# Nanobody variants against a helix-turn-helix protein

The target is a helix-turn-helix protein from Eubacteriales.

Target sequence: MTREEKAKKLAKLLEYERLKRGMTQQEFSELLGIPRSSVTSYLLGNTLPGAKKIKIISQKLNLDIPKLLIE

Starting nanobody, numbered sequentially along the chain: EVQLVESGGGLVQPGGSLRLSCTASGMISGINAVGWYRQAPGNQRELAATIFSDGFAMYADSVKGRFTISRDKNTVYLQMNSLKPEDTAVYYCHLSSYDRGGSDIDYWGQGTQVTVSS

Predicted structure:
Amino acid sequence: MTREEKAKKLAKLLEYERLKRGMTQQEFSELLGIPRSSVTSYLLGNTLPGAKKIKIISQKLNLDIPKLLIE
Amino acid sequence: EVQLVESGGGLVQPGGSLRLSCTASGMISGINAVGWYRQAPGNQRELAATIFSDGFAMYADSVKGRFTISRDKNTVYLQMNSLKPEDTAVYYCHLSSYDRGGSDIDYWGQGTQVTVSS
Repeated sequence: MTREEKAKKLAKLLEYERLKRGMTQQEFSELLGIPRSSVTSYLLGNTLPGAKKIKIISQKLNLDIPKLLIE
Repeated sequence: EVQLVESGGGLVQPGGSLRLSCTASGMISGINAVGWYRQAPGNQRELAATIFSDGFAMYADSVKGRFTISRDKNTVYLQMNSLKPEDTAVYYCHLSSYDRGGSDIDYWGQGTQVTVSS
């Protein structure tokens, strides 16, 4: 799976979690502790956060995001 | 400007099936996802199923294996099989889109009642 394919898959996973929680992008960025502009870029599938940031996101969402990206 | 029209709700016995439809009209650009939320009396609205613009679908655990979301042009379908009384709710179509700056835009239908009872 390329970096671009991972970024697009992560975007869908994050968008699903945002929609599931009924949150705006701003509220979601506050949950994650990540700047709004970075979260917007992740949700659009434009950038892939680094491994340390993916771990933080996984902890905040209580999900194993590295495993979900492989499936 | 954008209108979502739901149909296909009704009364069905446990174990039965229903197929919901959501047709979008108007100028729609930047569609990210279309989904179905449901709300039973006294409960919060919950996301049941979502289909993204590339056809990828995700489901709540409570409906996995029983519900299938699909899209054909401007219409999104929710096939609901093996229905249970706990599936009784008003089902709302929801369309998520983004503006040019990446800000979220949401559209909602008026809802269609699904009742599962013997």

All structures and binding effects described here come from computer prediction rather than measurement.

## 1. M58V

Is M58V a favourable change for binding the target?

No, it is predicted to be very unfavourable. The binder's M58, in CDR2, lies against target L13 and Y16. Valine reaches only Y16, and the binder's T50 loses its own contact with that ring. A new hydrogen bond from binder S103 to target R36 does not compensate. Valine is hydrophobic but short and branched, so reach probably matters here. The starting design remains the baseline.

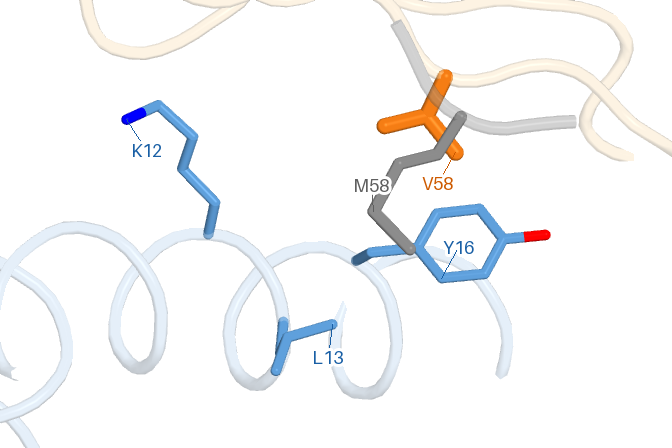
M58V beside target K12, L13 and Y16, with the old side chain in gray, the new one in orange and target residues in blue. Throughout, dashed lines are the polar contacts of just the one model drawn; a bond that most other predictions lack is treated as absent in the text.

## 2. M58S

Does M58S strengthen or weaken the complex?

It greatly weakens the modelled complex. Serine also touches target Y16 but misses L13. The backbone of binder A60 loses its hydrogen bond to Y16, although binder S96 gains one to target R18. A small polar side chain seems no better than a small hydrophobic one at replacing methionine's long, flexible chain.

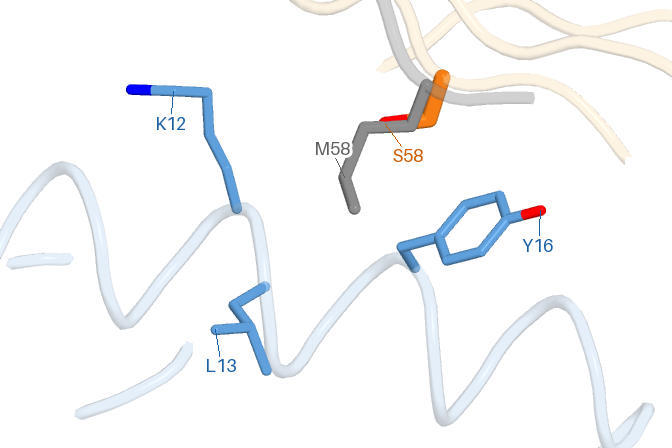
M58S with target K12, L13 and Y16.

## 3. S96D

Is it true that the S96D variant binds more poorly than the baseline?

No, predicted binding is comparable. In CDR3, the binder's S96 hydrogen-bonds to target E15. Aspartate instead forms a salt bridge with target R18 and touches L19, but brings its negative charge close to that of E15. Attraction and repulsion plausibly cancel, amid some reshuffling of CDR3 contacts around target Q25. The change is not kept.

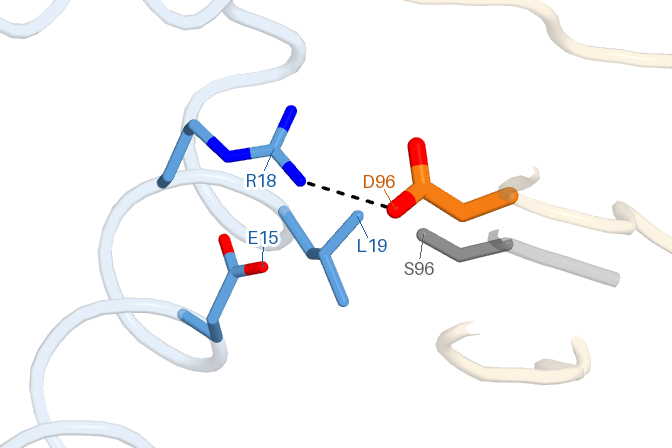
S96D with target E15, R18 and L19.

## 4. S103D

How does the S103D variant compare with the baseline in affinity?

It outperforms the baseline in the prediction. The binder's S103, in CDR3, only grazes target Q25 and R36, whereas aspartate forms a salt bridge with R36. Target Q25 also gains packing from binder Y98 and hydrogen bonds from binder D104. Pairing with a largely unused positive charge probably helps settle the loop. This variant becomes the baseline.

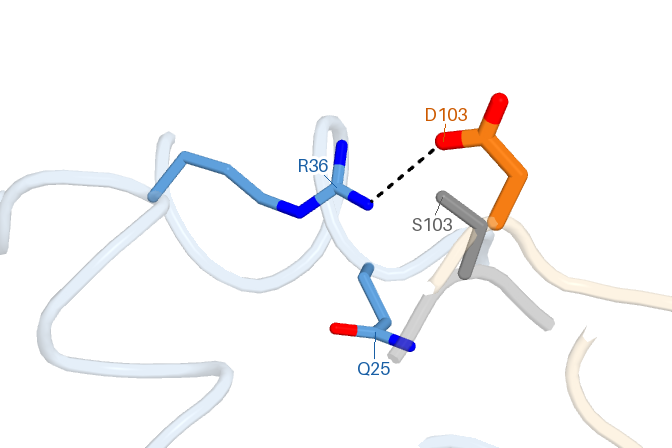
S103D with target Q25 and R36.

## 5. D104Y

Is the D104Y variant worse at binding than the baseline?

Yes, it is predicted to be worse. The binder's D104, in CDR3, makes a salt bridge with target R18, touches T24 and hydrogen-bonds to both the backbone and side chain of Q25. Tyrosine trades this for packing against target E15, Q25, L43 and L44 and a hydrogen bond to the L43 backbone.

Binder D106 takes over the bridge to R18, but binder N32 and Y98 each lose a contact with target E15. The aspartate's polar network appears to be worth more than the ring's extra surface, and D104 stays.

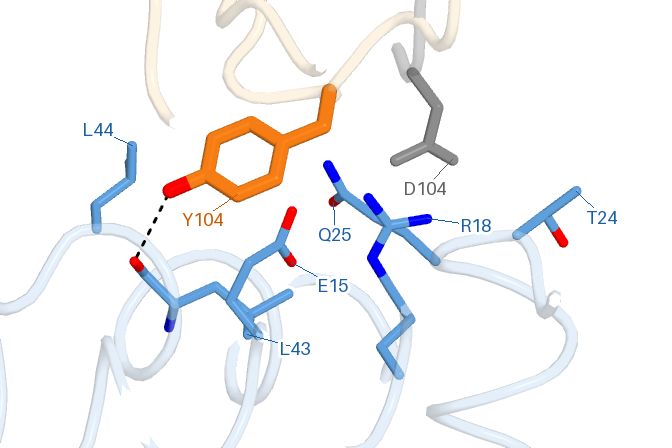
D104Y with target E15, R18, T24, Q25, L43 and L44.

## 6. F52K/G102D

Does F52K/G102D improve complementarity at the interface?

No, predicted binding becomes far worse. In the baseline, CDR2 residue F52 rests on target K12, E15 and Y16, and the backbone of CDR3 residue G102 hydrogen-bonds to target Q25. The variant has no reliable modelled pose, so its contacts cannot be read. Replacing a ring with a positive charge near K12 could be costly, as could losing glycine's flexibility, but the two effects cannot be separated.

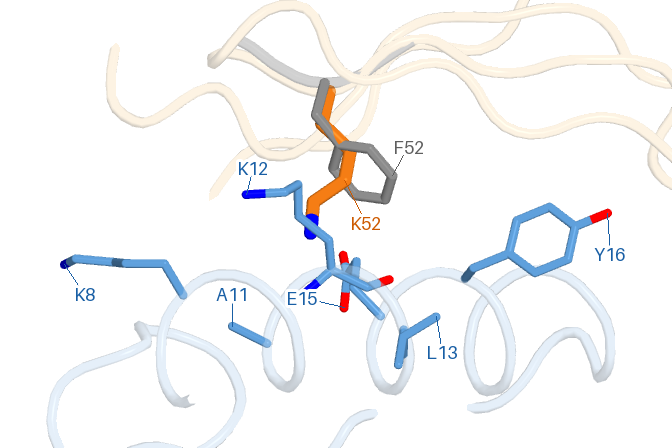
F52K, with the variant laid onto the earlier design's pose, near target K12, E15 and Y16.

## 7. Y98E

Would Y98E be a favourable change for binding?

No, the prediction is strongly unfavourable. The binder's Y98, in CDR3, hydrogen-bonds to target E15 and lies against Q25 and L44. Glutamate merely brushes L44, and binder G102 and D104 each lose a hydrogen bond to Q25. An acid is probably a poor substitute for a ring between a leucine and another acid, and the neighbouring loop seems to suffer with it.

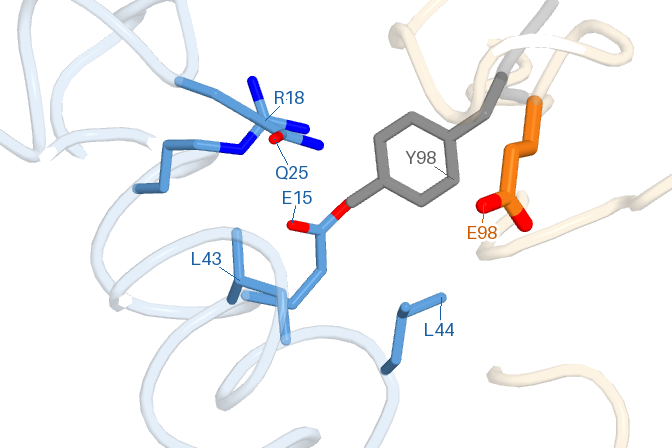
Y98E with target E15, R18, Q25, L43 and L44.

## 8. G102V

Does G102V make the complex stronger or weaker?

It is predicted to make it weaker. The backbone hydrogen bond from binder G102 to target Q25 disappears, and valine offers only a glancing contact with target R36. That bond was also lost in the S96D variant without a net cost, so it may not be the whole explanation. Branched valine may restrict a loop shape that glycine allows.

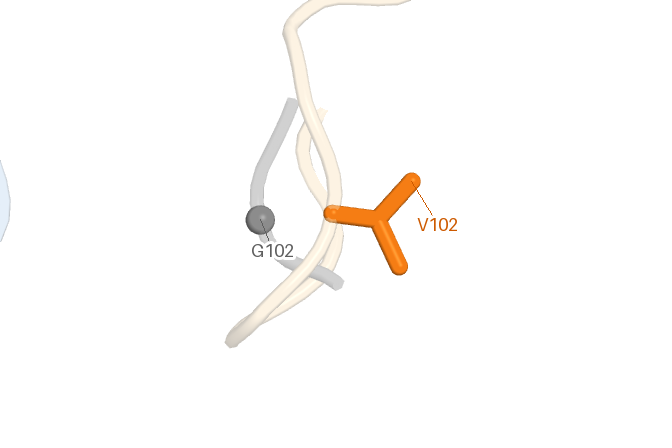
G102V, with no target residue close enough to be drawn.

## 9. H94Y

A colleague thinks the H94Y variant binds more poorly than the baseline. Does the prediction agree?

Yes, computed binding is poorer. At the base of CDR3, the binder's H94 hardly reaches target L19. Tyrosine does pack against it, while the backbone of binder A60 loses its hydrogen bond to target Y16. The larger ring may nudge the binder out of place, though the contacts do not clearly explain the result.

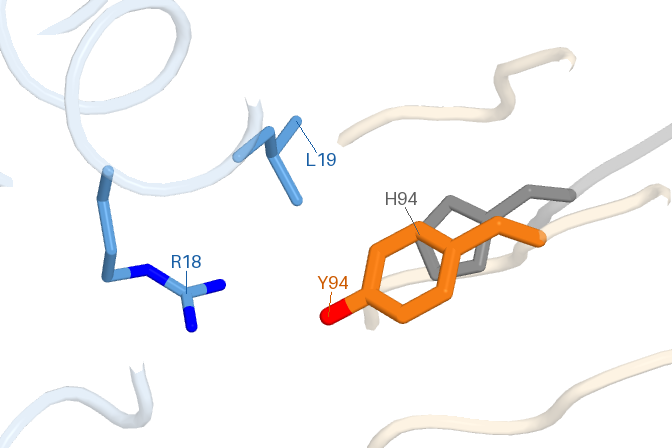
H94Y with target R18 and L19.

## 10. Y59K/D103V

How does the affinity of the Y59K/D103V variant compare with that of the baseline?

Its predicted affinity falls short. In CDR2, binder position 59 hydrogen-bonds to target Y16 through its backbone, and lysine preserves this. At binder position 103, valine touches target R36 but cannot form the salt bridge, and binder Y98 and D104 each lose a contact with target Q25. This largely reverses what S103D gained, which points toward D103V, although Y59K is not tested alone.

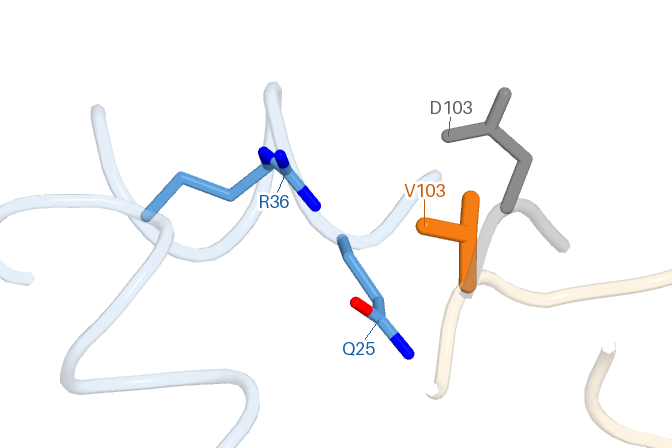
D103V with target Q25 and R36.

## 11. N32Y

Does the N32Y variant bind worse than the baseline?

No, it is predicted to bind better. The binder's N32, in CDR1, contacts only target E15, through packing and a hydrogen bond. Tyrosine still lies against E15, extends to L43 and L44, and hydrogen-bonds to Q25. Binder D104 adds a salt bridge with target R36.

Covering the two leucines while finding a polar partner probably outweighs the losses, which include the contacts of binder Y98 with E15 and Q25. This variant, carrying N32Y/S103D, becomes the baseline.

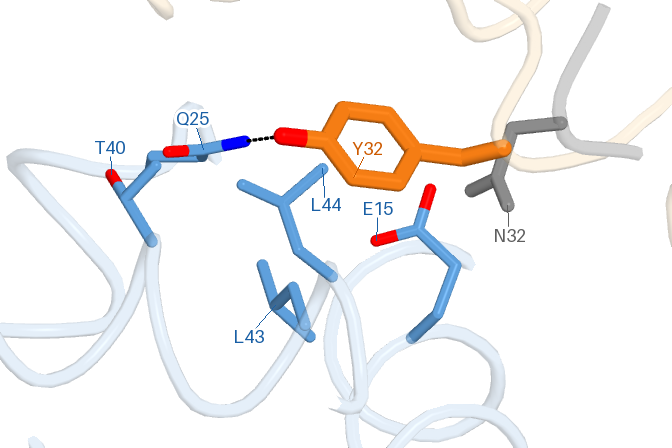
N32Y with target E15, Q25, T40, L43 and L44.

## 12. I31Y/D106F

Does I31Y/D106F give a better fit at the interface?

No, modelled binding worsens. Neither binder I31 in CDR1 nor D106 in CDR3 has a consistent target contact. The new tyrosine only skims target K12, E15 and L43, and the phenylalanine skims R18, L19, M23 and T24. Meanwhile, binder Y32 loses its contacts with E15, Q25 and L43. Despite some gains elsewhere, the added rings seem to disturb a well-placed one, and neither change can be singled out.

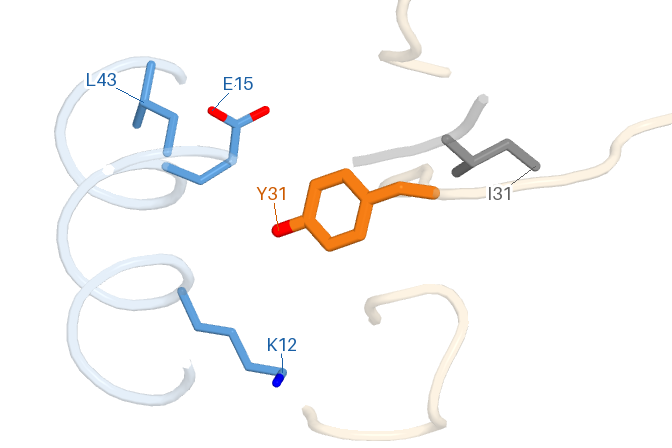
I31Y with target K12, E15 and L43.

## 13. G30S/S53R

Is G30S/S53R favourable for binding the target?

No, it is predicted to be unfavourable. Binder positions 30 in CDR1 and 53 in CDR2 make no lasting target contact before or after. Yet binder Y32 loses its packing on target L43 and L44 and its hydrogen bond to Q25, bonding to the L43 backbone instead. New hydrogen bonds from binder Y98 to target E15 and R18 do not make up for this. The effect is presumably indirect, perhaps through loop shape.

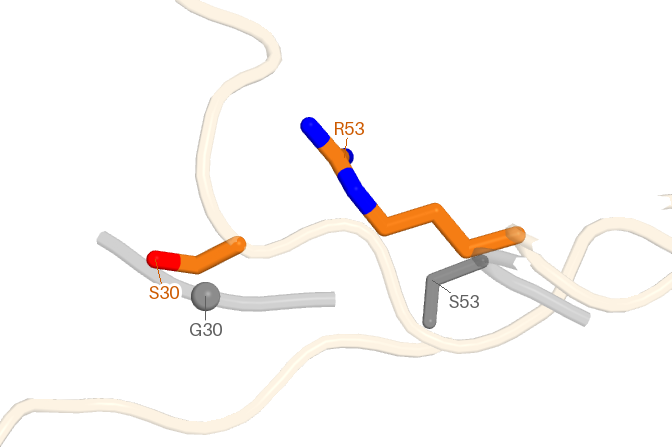
G30S/S53R, with no target residue close enough to be drawn.

## 14. Y32R/Y98E

Does Y32R/Y98E strengthen or weaken the complex?

It weakens the predicted complex severely. Arginine at binder position 32 forms a salt bridge with target E15, but sits near the like charge of R18 and gives up tyrosine's contacts with Q25, L43 and L44. Glutamate at binder position 98 scarcely touches L44, where tyrosine packed, and binder D104 loses its bridge to target R36.

Both rings are gone from the leucine patch, a likely cause of the drop. Y98E was already very costly in an earlier baseline, so the share due to Y32R is unknown.

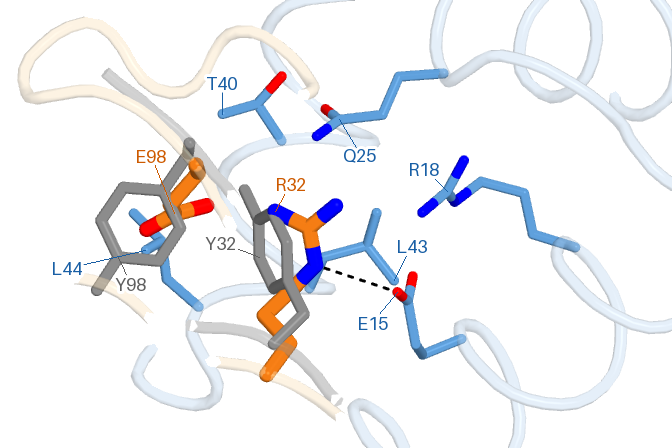
Y32R/Y98E with target E15, R18, Q25, T40, L43 and L44.

## 15. M58D

Is it true that the M58D variant binds more poorly than the baseline?

Yes, far more poorly in the prediction. In this baseline, binder M58 rests on target Y16. Aspartate instead forms salt bridges with target K9 and K12, and the pose shifts. Binder framework residues Y37 and L47 lose their contacts with target L19, and binder Y32 leaves E15. The new bridges seem to come at the expense of the wider fit. Like valine and serine, aspartate lacks methionine's long nonpolar chain.

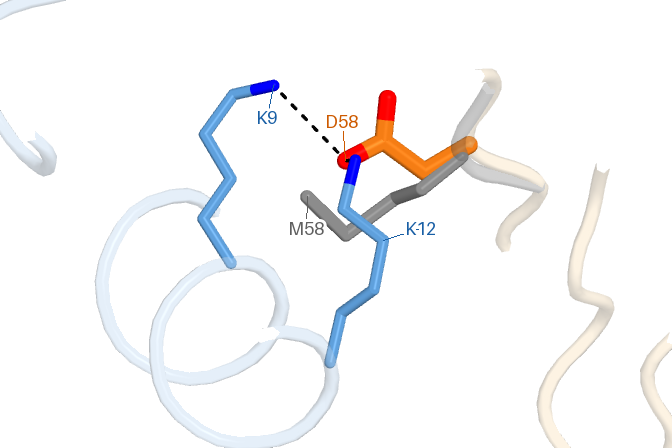
M58D with target K9 and K12, the old binder laid onto the new pose.

## 16. F56E/S97G

How does the F56E/S97G variant compare with the baseline in affinity?

Its predicted affinity is higher. In CDR2, the binder's F56 lies against target K12. Glutamate keeps that packing and adds a salt bridge, alongside the one from binder D54. CDR3 position 97 has no regular target contact as either serine or glycine. Binder M58 also gains contact with K12, and the G102 backbone bonds to target Q25 again.

The charge pair is the most visible explanation, but glycine may help the loop, and neither change is tested alone. Both are kept.

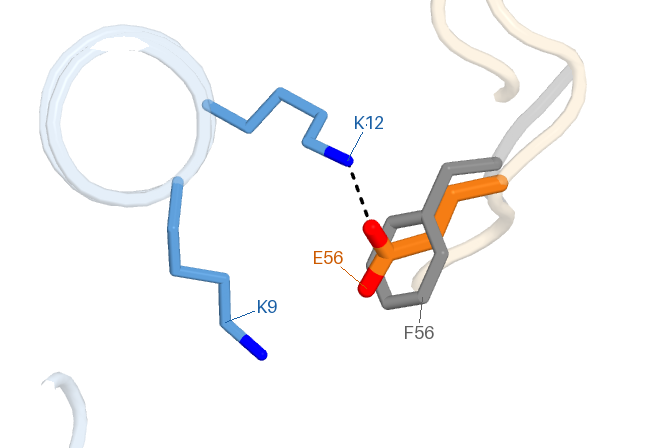
F56E with target K9 and K12.

## What the target wants from a binder

The best design overall carries N32Y/F56E/S97G/S103D. It has a confidently modelled interface and is predicted to bind far better than the starting nanobody.

Final sequence: EVQLVESGGGLVQPGGSLRLSCTASGMISGIYAVGWYRQAPGNQRELAATIFSDGEAMYADSVKGRFTISRDKNTVYLQMNSLKPEDTAVYYCHLSGYDRGGDDIDYWGQGTQVTVSS

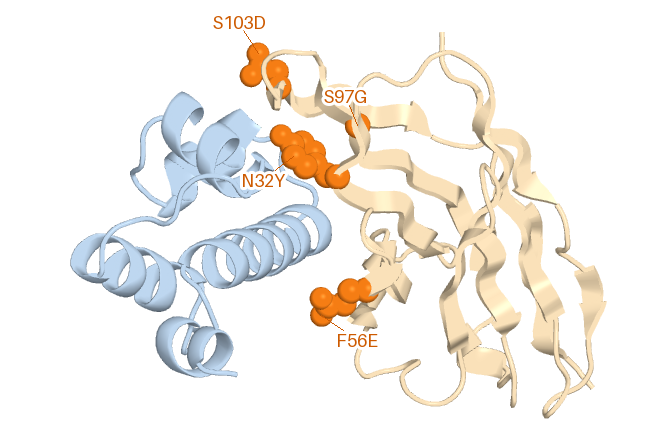
The whole final complex, with the target in pale blue, the binder in pale orange and side chains that differ from the start as orange spheres.

The predictions favor largely nonpolar cover for the target helix bearing Y16 and L19. Binder L47, T50, F52 and M58 supply it, supported by hydrogen bonds from Y37 and the backbone of Y59. Position 58 appears to need a long hydrophobic side chain, since all three shorter replacements fare far worse.

At target L43 and L44, the predictions favor aromatic rings: binder Y32 covers both and hydrogen-bonds to Q25, while Y98 adds packing on L44. Around these patches, they favor acids facing the target's positive charges, with binder D54 and E56 at K12, D103 at R36, and D104 at R18 and R36. Glycine is preferred to valine at binder position 102, and neutral S96 bonds to both target E15 and R18.

The changes to avoid are those that swap the packing at binder positions 58 or 98 for charge, remove the acids at 103 or 104, or unseat Y32. Extra rings at marginal positions bring no predicted benefit here. Nor is a new salt bridge enough: the variants that gain from one avoid placing it beside a like charge on the target and leave the main packing in place.